# Redesigning a nanobody against a phage protein

The target was a phage protein: MKIKLLTDGGYKALEGIKFPVVVDGFEYDGLEHCVGVMGSELLRIGAEDEFMYDAADLSFLVGEECEIVDE

The starting nanobody, numbered sequentially like the target, was: QVQLQESGGGLVQAGGSLRLSCAASGQTFSIISMGWFRQAPGKEREFVALINLLDGSTYYADSVQGRFTISRDNAETTVYLQMNSLKPEDTAVYYCAASRSFSAVLESHYLYWGQGTQVTVSS

Structure prediction before any mutation:
């Protein structure tokens, strides 16, 4: 699914990225108020954390931090 | 805001056991993972264990695998660290941390931190 990130969500790894930006994201099973973005996708848009791939994901609050643009 | 409060630290003899608790309060609905880190004097803080609050999966540092167990209270956002077969090398300040990440093994994945609780293992 496509997610339009509106803010850095408070994550240090995303400081310096210009928002908004559209990324590939996913839904968490049993959790409706946020969506996840894989570390590899965050690195593609410029996240600065050399271990992001090993960590897998960050979540973003729908409405406050992101919008779902394609389901 | 999320606030984390550790408890259960103390002095124990080698081979003994302790159980640490961490209670989360405030806007806890966004927490996906909770974990424990520790820092011994003169060393960098290191990952100990995490539990994912969505599916209950757990991950452990190699140094504690088989001796420590992380668990949670389903009714509250509270996690526990059961520490068995303690060694003097386990002496450290133990920090509870909370993350909005599913697999949060790196310190940078944690947005919220407790103040720490001292664990001292005497020989």
């Amino acid at each position: 699914m496509k997610i339009k990130l509106l803010t850095d969500g408070g994550y240090k790894a995303l400081e310096g990225i210009k928002f908004p930006v559209v990324v590939d994201g996913f839904e968490y099973d049993g959790l409706e108020h946020c969506v996840g973005v894989m570390g590899s996708e965050l690195l593609r848009i410029g996240a600065e954390d050399e271990f992001m791939y090993d960590a897998a994901d960050l979540s973003f609050l729908v409405g406050e931090e992101c919008e779902i643009v394609d389901e | 805001q999320v606030q984390l409060q550790e408890s259960g630290g103390g002095l124990v003899q080698a081979g003994g056991s302790l159980r640490l608790s961490c209670a989360a309060s405030g806007q806890t609905f966004s927490i996906i993972s909770m974990g424990w880190f520790r820092q011994a004097p003169g060393k960098e803080r290191e990952f100990v264990a995490l539990i994912n609050l969505l599916d209950g999966s757990t991950y452990y540092a190699d140094s504690v695998q088989g001796r420590f167990t992380i668990s949670r209270d389903n009714a509250e956002t509270t996690v526990y660290l059961q520490m068995n077969s303690l060694k003097p090398e386990d002496t450290a300040v133990y920090y509870c941390a909370a993350s909005r990440s599913f697999s949060a093994v790196l310190e940078s994945h944690y947005l919220y931190w407790g103040q720490g609780t001292q664990v001292t293992v005497s020989s």

Nothing here was measured: all structures and binding effects were computational predictions.

## CDR3 and its neighbours

For this binder, the first trial's substitutions, V105F and H109L, were predicted to help binding. H109 had only grazed the target's M52 and L58, whereas leucine settled against its Y53 and A56. Position 105 made no lasting contact either way. A nonpolar side chain probably suited that ring and methyl group better than histidine, although the two changes could not be separated. This pair entered the baseline, the best design so far.

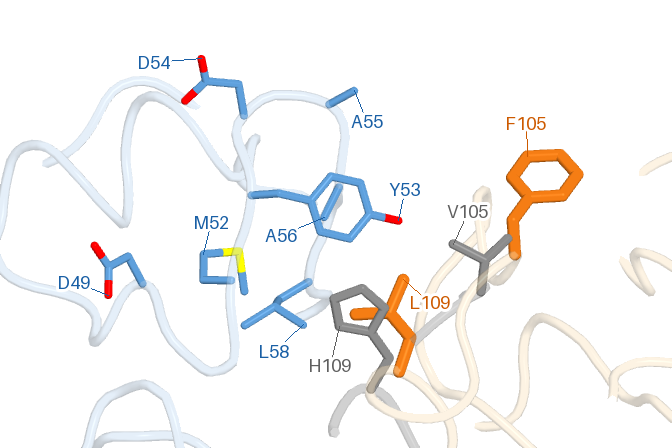
H109L and V105F are shown near target M52, Y53, A56 and L58, with old side chains gray, new ones orange and target residues blue. These views use one predicted model apiece and draw its polar contacts as dashes; the description keeps to bonds found in a majority of the models.

Following R100N and F102W, the binder was predicted to bind far more weakly, and could no longer be placed reliably. R100 had hydrogen-bonded to the target backbone at G9 and S59, leaned on Y11 and formed a salt bridge with E65. F102 had rested on target Y28. Asparagine lacks arginine's reach and charge, which offered a likely explanation, though the bulkier tryptophan might have contributed. The baseline stood.

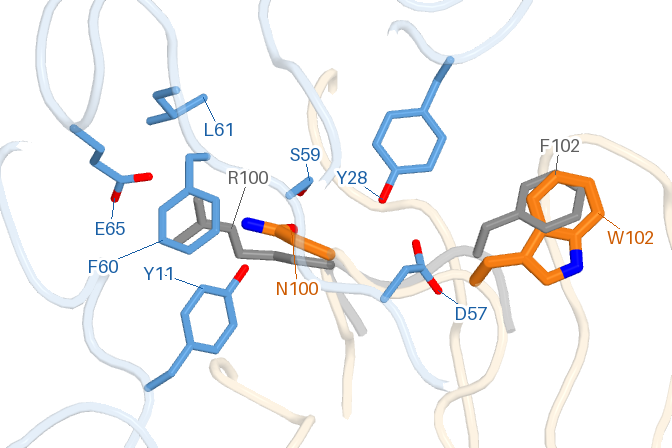
R100N and F102W are shown with target Y11, Y28, D57, S59 and E65.

With L54Y, in CDR2, and L106R, binding was expected to be poorer. L54 had touched both Y28 and L31 of the target, but tyrosine kept only L31. Position 106 shifted from target Y53 to F51, and the binder's L109 also lost Y53. Either thinning of the packing could have mattered, and neither substitution was kept.

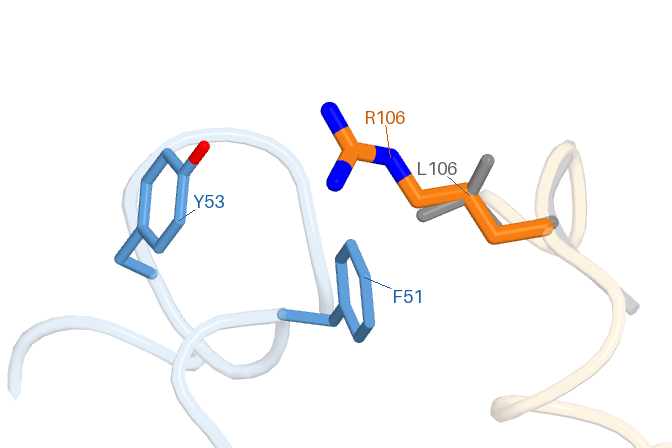
L106R is shown beside target F51 and Y53.

The variant carrying S101V and F102L showed a large loss of predicted affinity, with no dependable binding position. The binder's S101 had hydrogen-bonded to the backbone of target D57, while F102 bonded to D57 through its own backbone and lay against Y28. Valine has no hydroxyl and leucine no ring, so the pair plausibly weakened both a polar anchor and an aromatic contact. It was discarded.

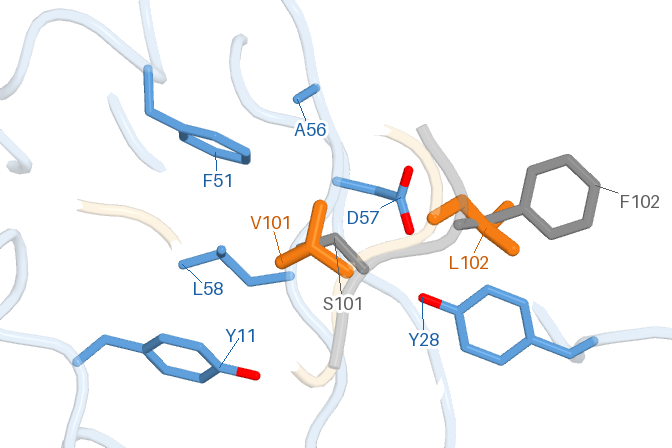
S101V and F102L are shown with target Y28 and D57.

Next came L109Y and L111D. The computed outcome was a steep decline, leaving the arrangement of the complex uncertain. The two leucines had covered target Y53 and A56, and target Y11, respectively. Aspartate may have been unwelcome beside an aromatic ring on an already acidic protein, and tyrosine may have fitted poorly at 109. Both leucines stayed.

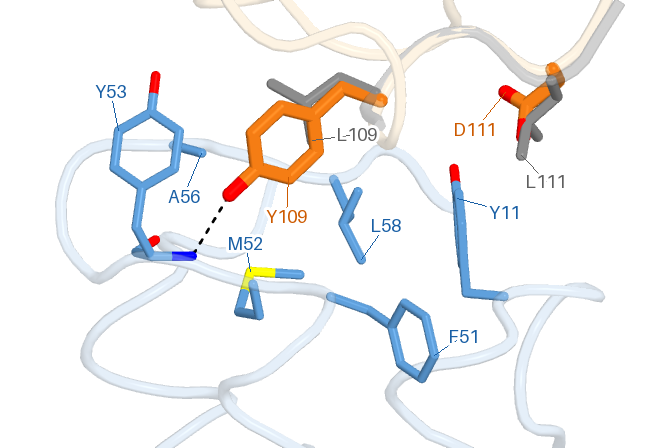
L109Y and L111D are shown with target Y11, Y53 and A56.

## Around target F51 and Y53

In the model, L106R with S108I appeared to leave the binder better at binding the target. S108 had made no sustained contact, but isoleucine reached the target's F51 and Y53, and arginine preserved the contact of 106 with Y53. Since L106R had also appeared in a weaker variant, the new hydrophobic packing at 108 was the more persuasive explanation, though it was not tested alone. Both substitutions joined the baseline.

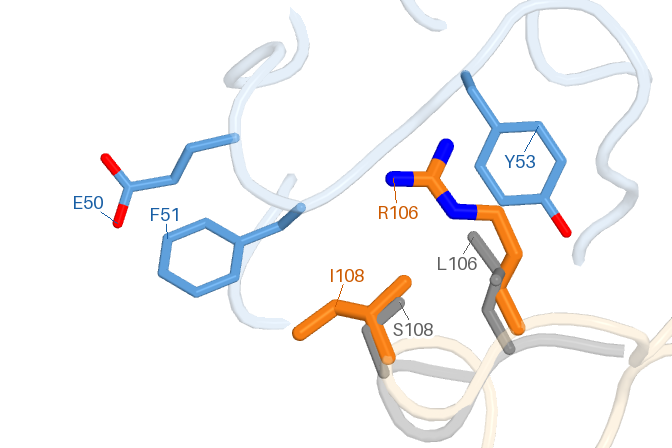
S108I and L106R are shown beside target E50, F51 and Y53.

## Around target Y28

For this binder, I32T and L54V were predicted to hinder binding severely, and no trustworthy complex emerged. I32 in CDR1 and L54 in CDR2 had each nestled against the target's Y28 and L31. Both replacements were smaller, and threonine was also polar, so this shared hydrophobic patch was probably left poorly covered. The baseline was unchanged.

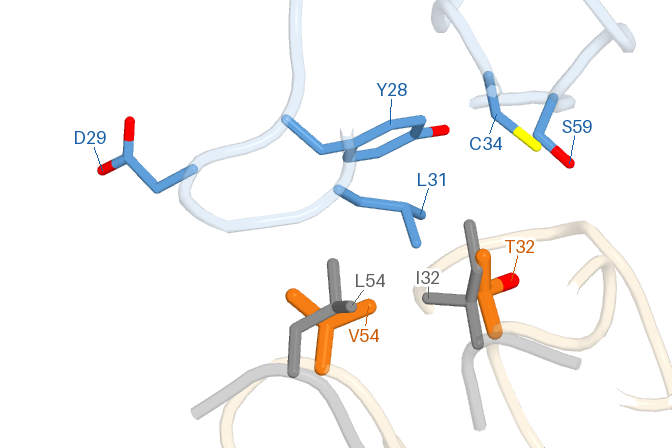
I32T and L54V are shown near target Y28 and L31.

Following F102W and F105P, modelled binding was much weaker. Tryptophan retained the packing on target Y28 and the backbone bond to D57. Proline lost the faint touch that F105 by then had on target Y53, and the binder's F29 slipped off target L61. These small differences hardly explained so large a drop, though proline might have strained CDR3. The pair was dropped.

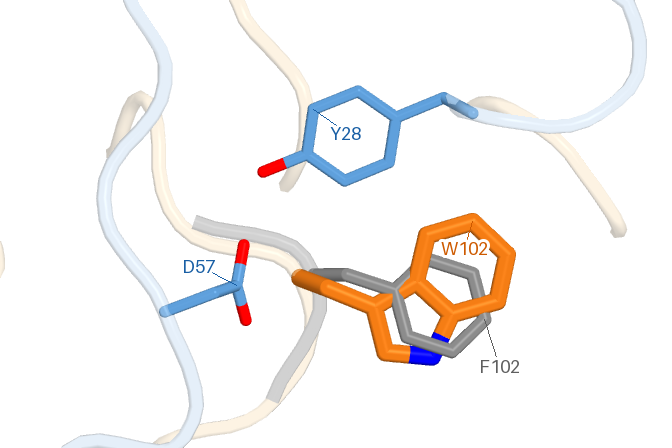
F102W is shown with target Y28 and D57.

## The Y28 and Y53 patches

With I32P and I108S, binding was likely to be far poorer, and the binder's placement became unreliable. The isoleucines had served separate target patches, I32 at Y28 and L31, and I108 at F51 and Y53. Earlier designs had docked with serine at 108, so suspicion for the lost placement fell on proline, which could have disturbed CDR1. Both isoleucines were retained.

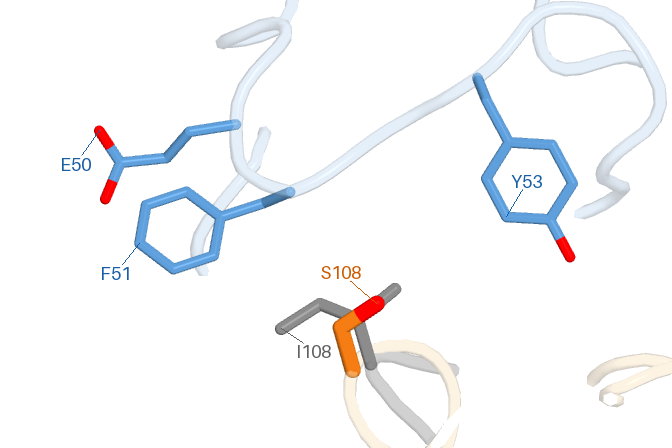
I108S is shown near target F51 and Y53, with the variant laid onto the earlier design's pose.

The I108T and L109N variant gave a large loss in predicted affinity. Threonine still touched target F51 and gained a hydrogen bond to its backbone, but let go of Y53. Asparagine exchanged leucine's packing on Y53 and A56 for a hydrogen bond to Y53. Polar groups must give up water to form such bonds, and here they apparently did not repay the lost hydrophobic burial. Neither was adopted.

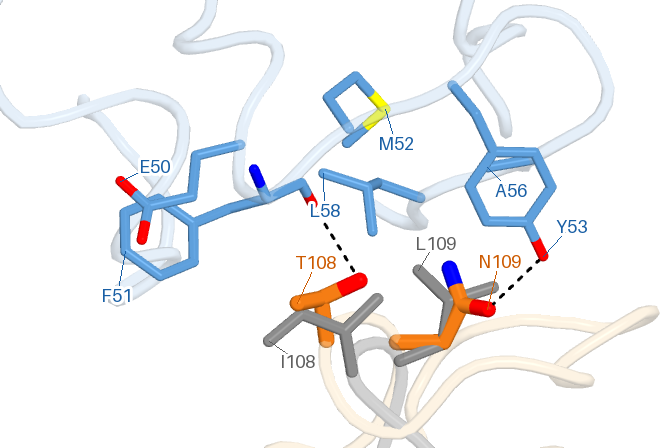
L109N and I108T are shown with target F51, Y53 and A56.

The next trial introduced F105L and R106K, and the predicted outcome was essentially no change. Leucine brushed target Y53 as lightly as phenylalanine had, and lysine lay against that ring as arginine had. The results suggested that 105 did not need a ring and that either long, basic side chain could serve at 106. The baseline kept F105 and R106.

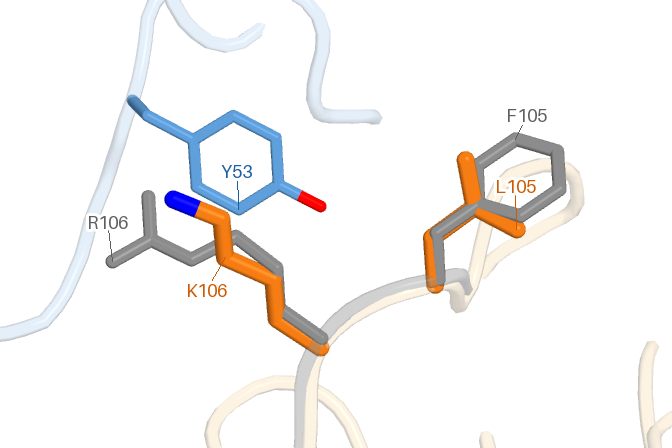
R106K and F105L are shown beside target Y53.

In the model, R106N and L109F appeared to make the binder worse at binding. The short asparagine no longer held target Y53. Phenylalanine added target M52 and L58 to the existing Y53 and A56 contacts, but elsewhere the binder's F29 lost L61 and its F102 lost Y28. The larger ring may have nudged the whole binder, so that a local gain came with distant losses. The pair was set aside.

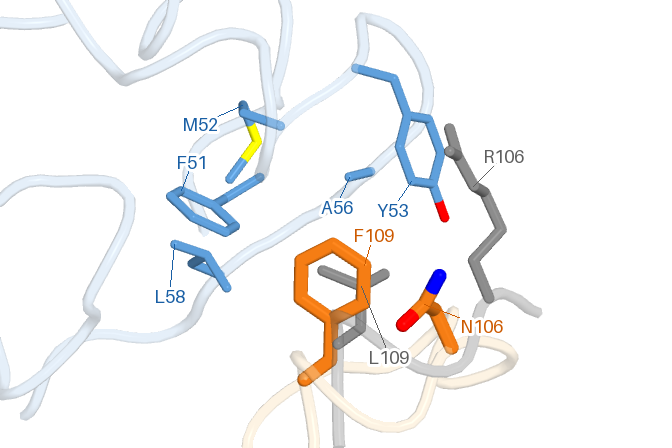
L109F and R106N are shown with target M52, Y53, A56 and L58.

For this binder, L54I and L109M were computed to be roughly binding-neutral. Isoleucine kept the target's Y28 and L31, while methionine kept Y53 and A56 and also reached L58. Both sites therefore seemed to accept an aliphatic side chain close to leucine in size. The extra contact brought no clear advantage, and the baseline remained.

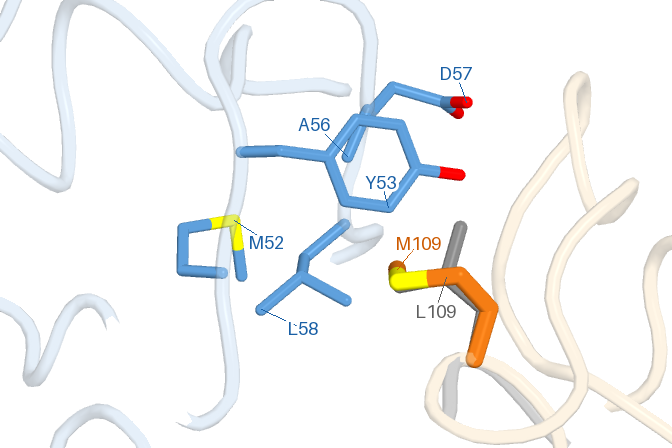
L109M is shown with target Y53, A56 and L58.

## Around target L61 and Y11

Following F29L and F105V, the binder was expected to bind much more weakly. L29 kept its backbone hydrogen bond and packing with target H33 but lost L61, and the binder's I32 came away from target L31. Valine at 105 lost the slight touch on Y53. The missing contacts suggested that the ring at 29 helped seat CDR1, although reverting 105 might also have cost something. Neither change was carried forward.

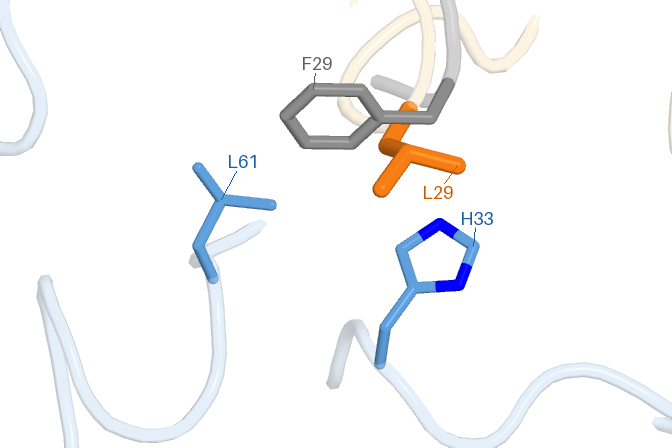
F29L is shown with target H33 and L61.

With R100W and S101H, predicted binding was far poorer, and no convincing docked arrangement was found. In the baseline, R100 engaged the target's G9, Y11, S59 and E65, and S101 bonded to the D57 backbone. Tryptophan could not supply the salt bridge, and histidine probably crowded the serine's place. As with the earlier replacements at these positions, a closely fitted polar network seemed to have been disrupted. The baseline held.

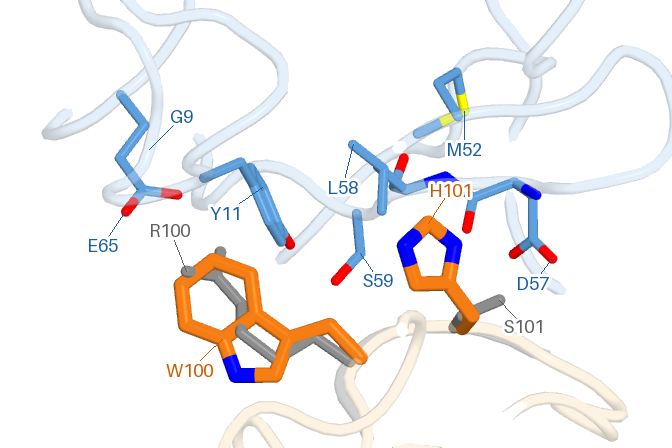
R100W and S101H are shown near target G9, Y11, D57, S59 and E65, with the variant laid onto the earlier design's pose.

The variant with S30L and L111I produced a gain in predicted affinity. S30 had only skimmed target S59, whereas leucine packed against target L61, alongside the binder's F29. Position 111 stayed hydrophobic but loosened its contact with target Y11. The added nonpolar contact in CDR1 was the likelier source of the gain, though the trial did not isolate it. Both substitutions entered the baseline.

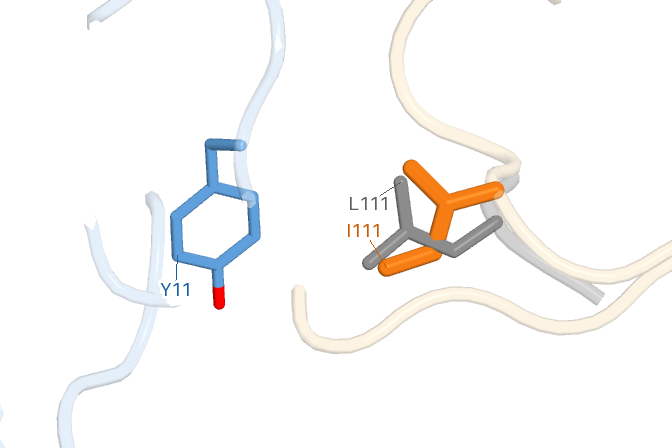
L111I is shown beside target Y11.

## The whole interface

That baseline was the best design overall, carrying S30L, V105F, L106R, S108I, H109L and L111I. It was predicted to bind far better than the starting nanobody, with a confidently modelled interface.

Its sequence was: QVQLQESGGGLVQAGGSLRLSCAASGQTFLIISMGWFRQAPGKEREFVALINLLDGSTYYADSVQGRFTISRDNAETTVYLQMNSLKPEDTAVYYCAASRSFSAFREILYIYWGQGTQVTVSS

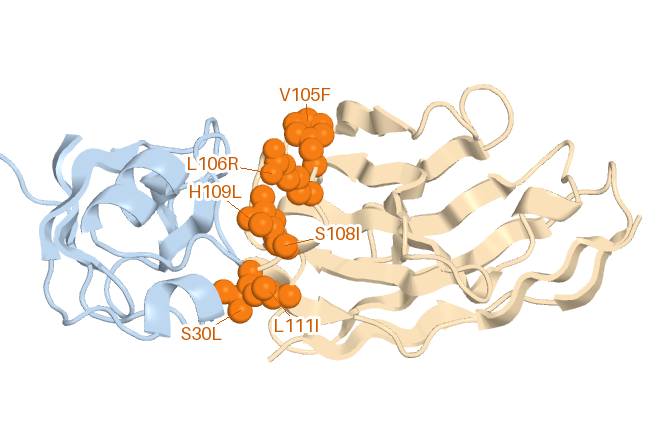
The final complex is shown with the target pale blue, the binder pale orange and the side chains that differ from the start as orange spheres.

The predictions favored a polar anchor with hydrophobic packing around it, bearing in mind that every trial changed two positions at once. The anchor lay in CDR3: a long, positive R100 for the target's G9, Y11, S59 and E65, a small hydroxyl-bearing S101 for D57, and backbone bonds from binder positions 102 and 103 to that same aspartate.

Around it, the target's Y28 and L31 were best served by I32 and by leucine or isoleucine at 54, with F102 also on Y28. Target H33 and L61 favored F29, joined at L61 by L30. The target's F51, M52, Y53 and A56 surface favored isoleucine at 108, leucine or methionine at 109, and a long side chain such as arginine or lysine at 106. Binder positions 105 and 111 made little direct contact, but the best variants kept sizeable nonpolar residues there.

The predictions argued against replacing R100 or S101, shrinking the hydrophobic contacts or making them polar, introducing proline at 32 or 105, placing an acid at 111, and putting aromatic rings at 54 or 109. Extra hydrogen bonds or contacts were not enough when existing packing was given up to make them.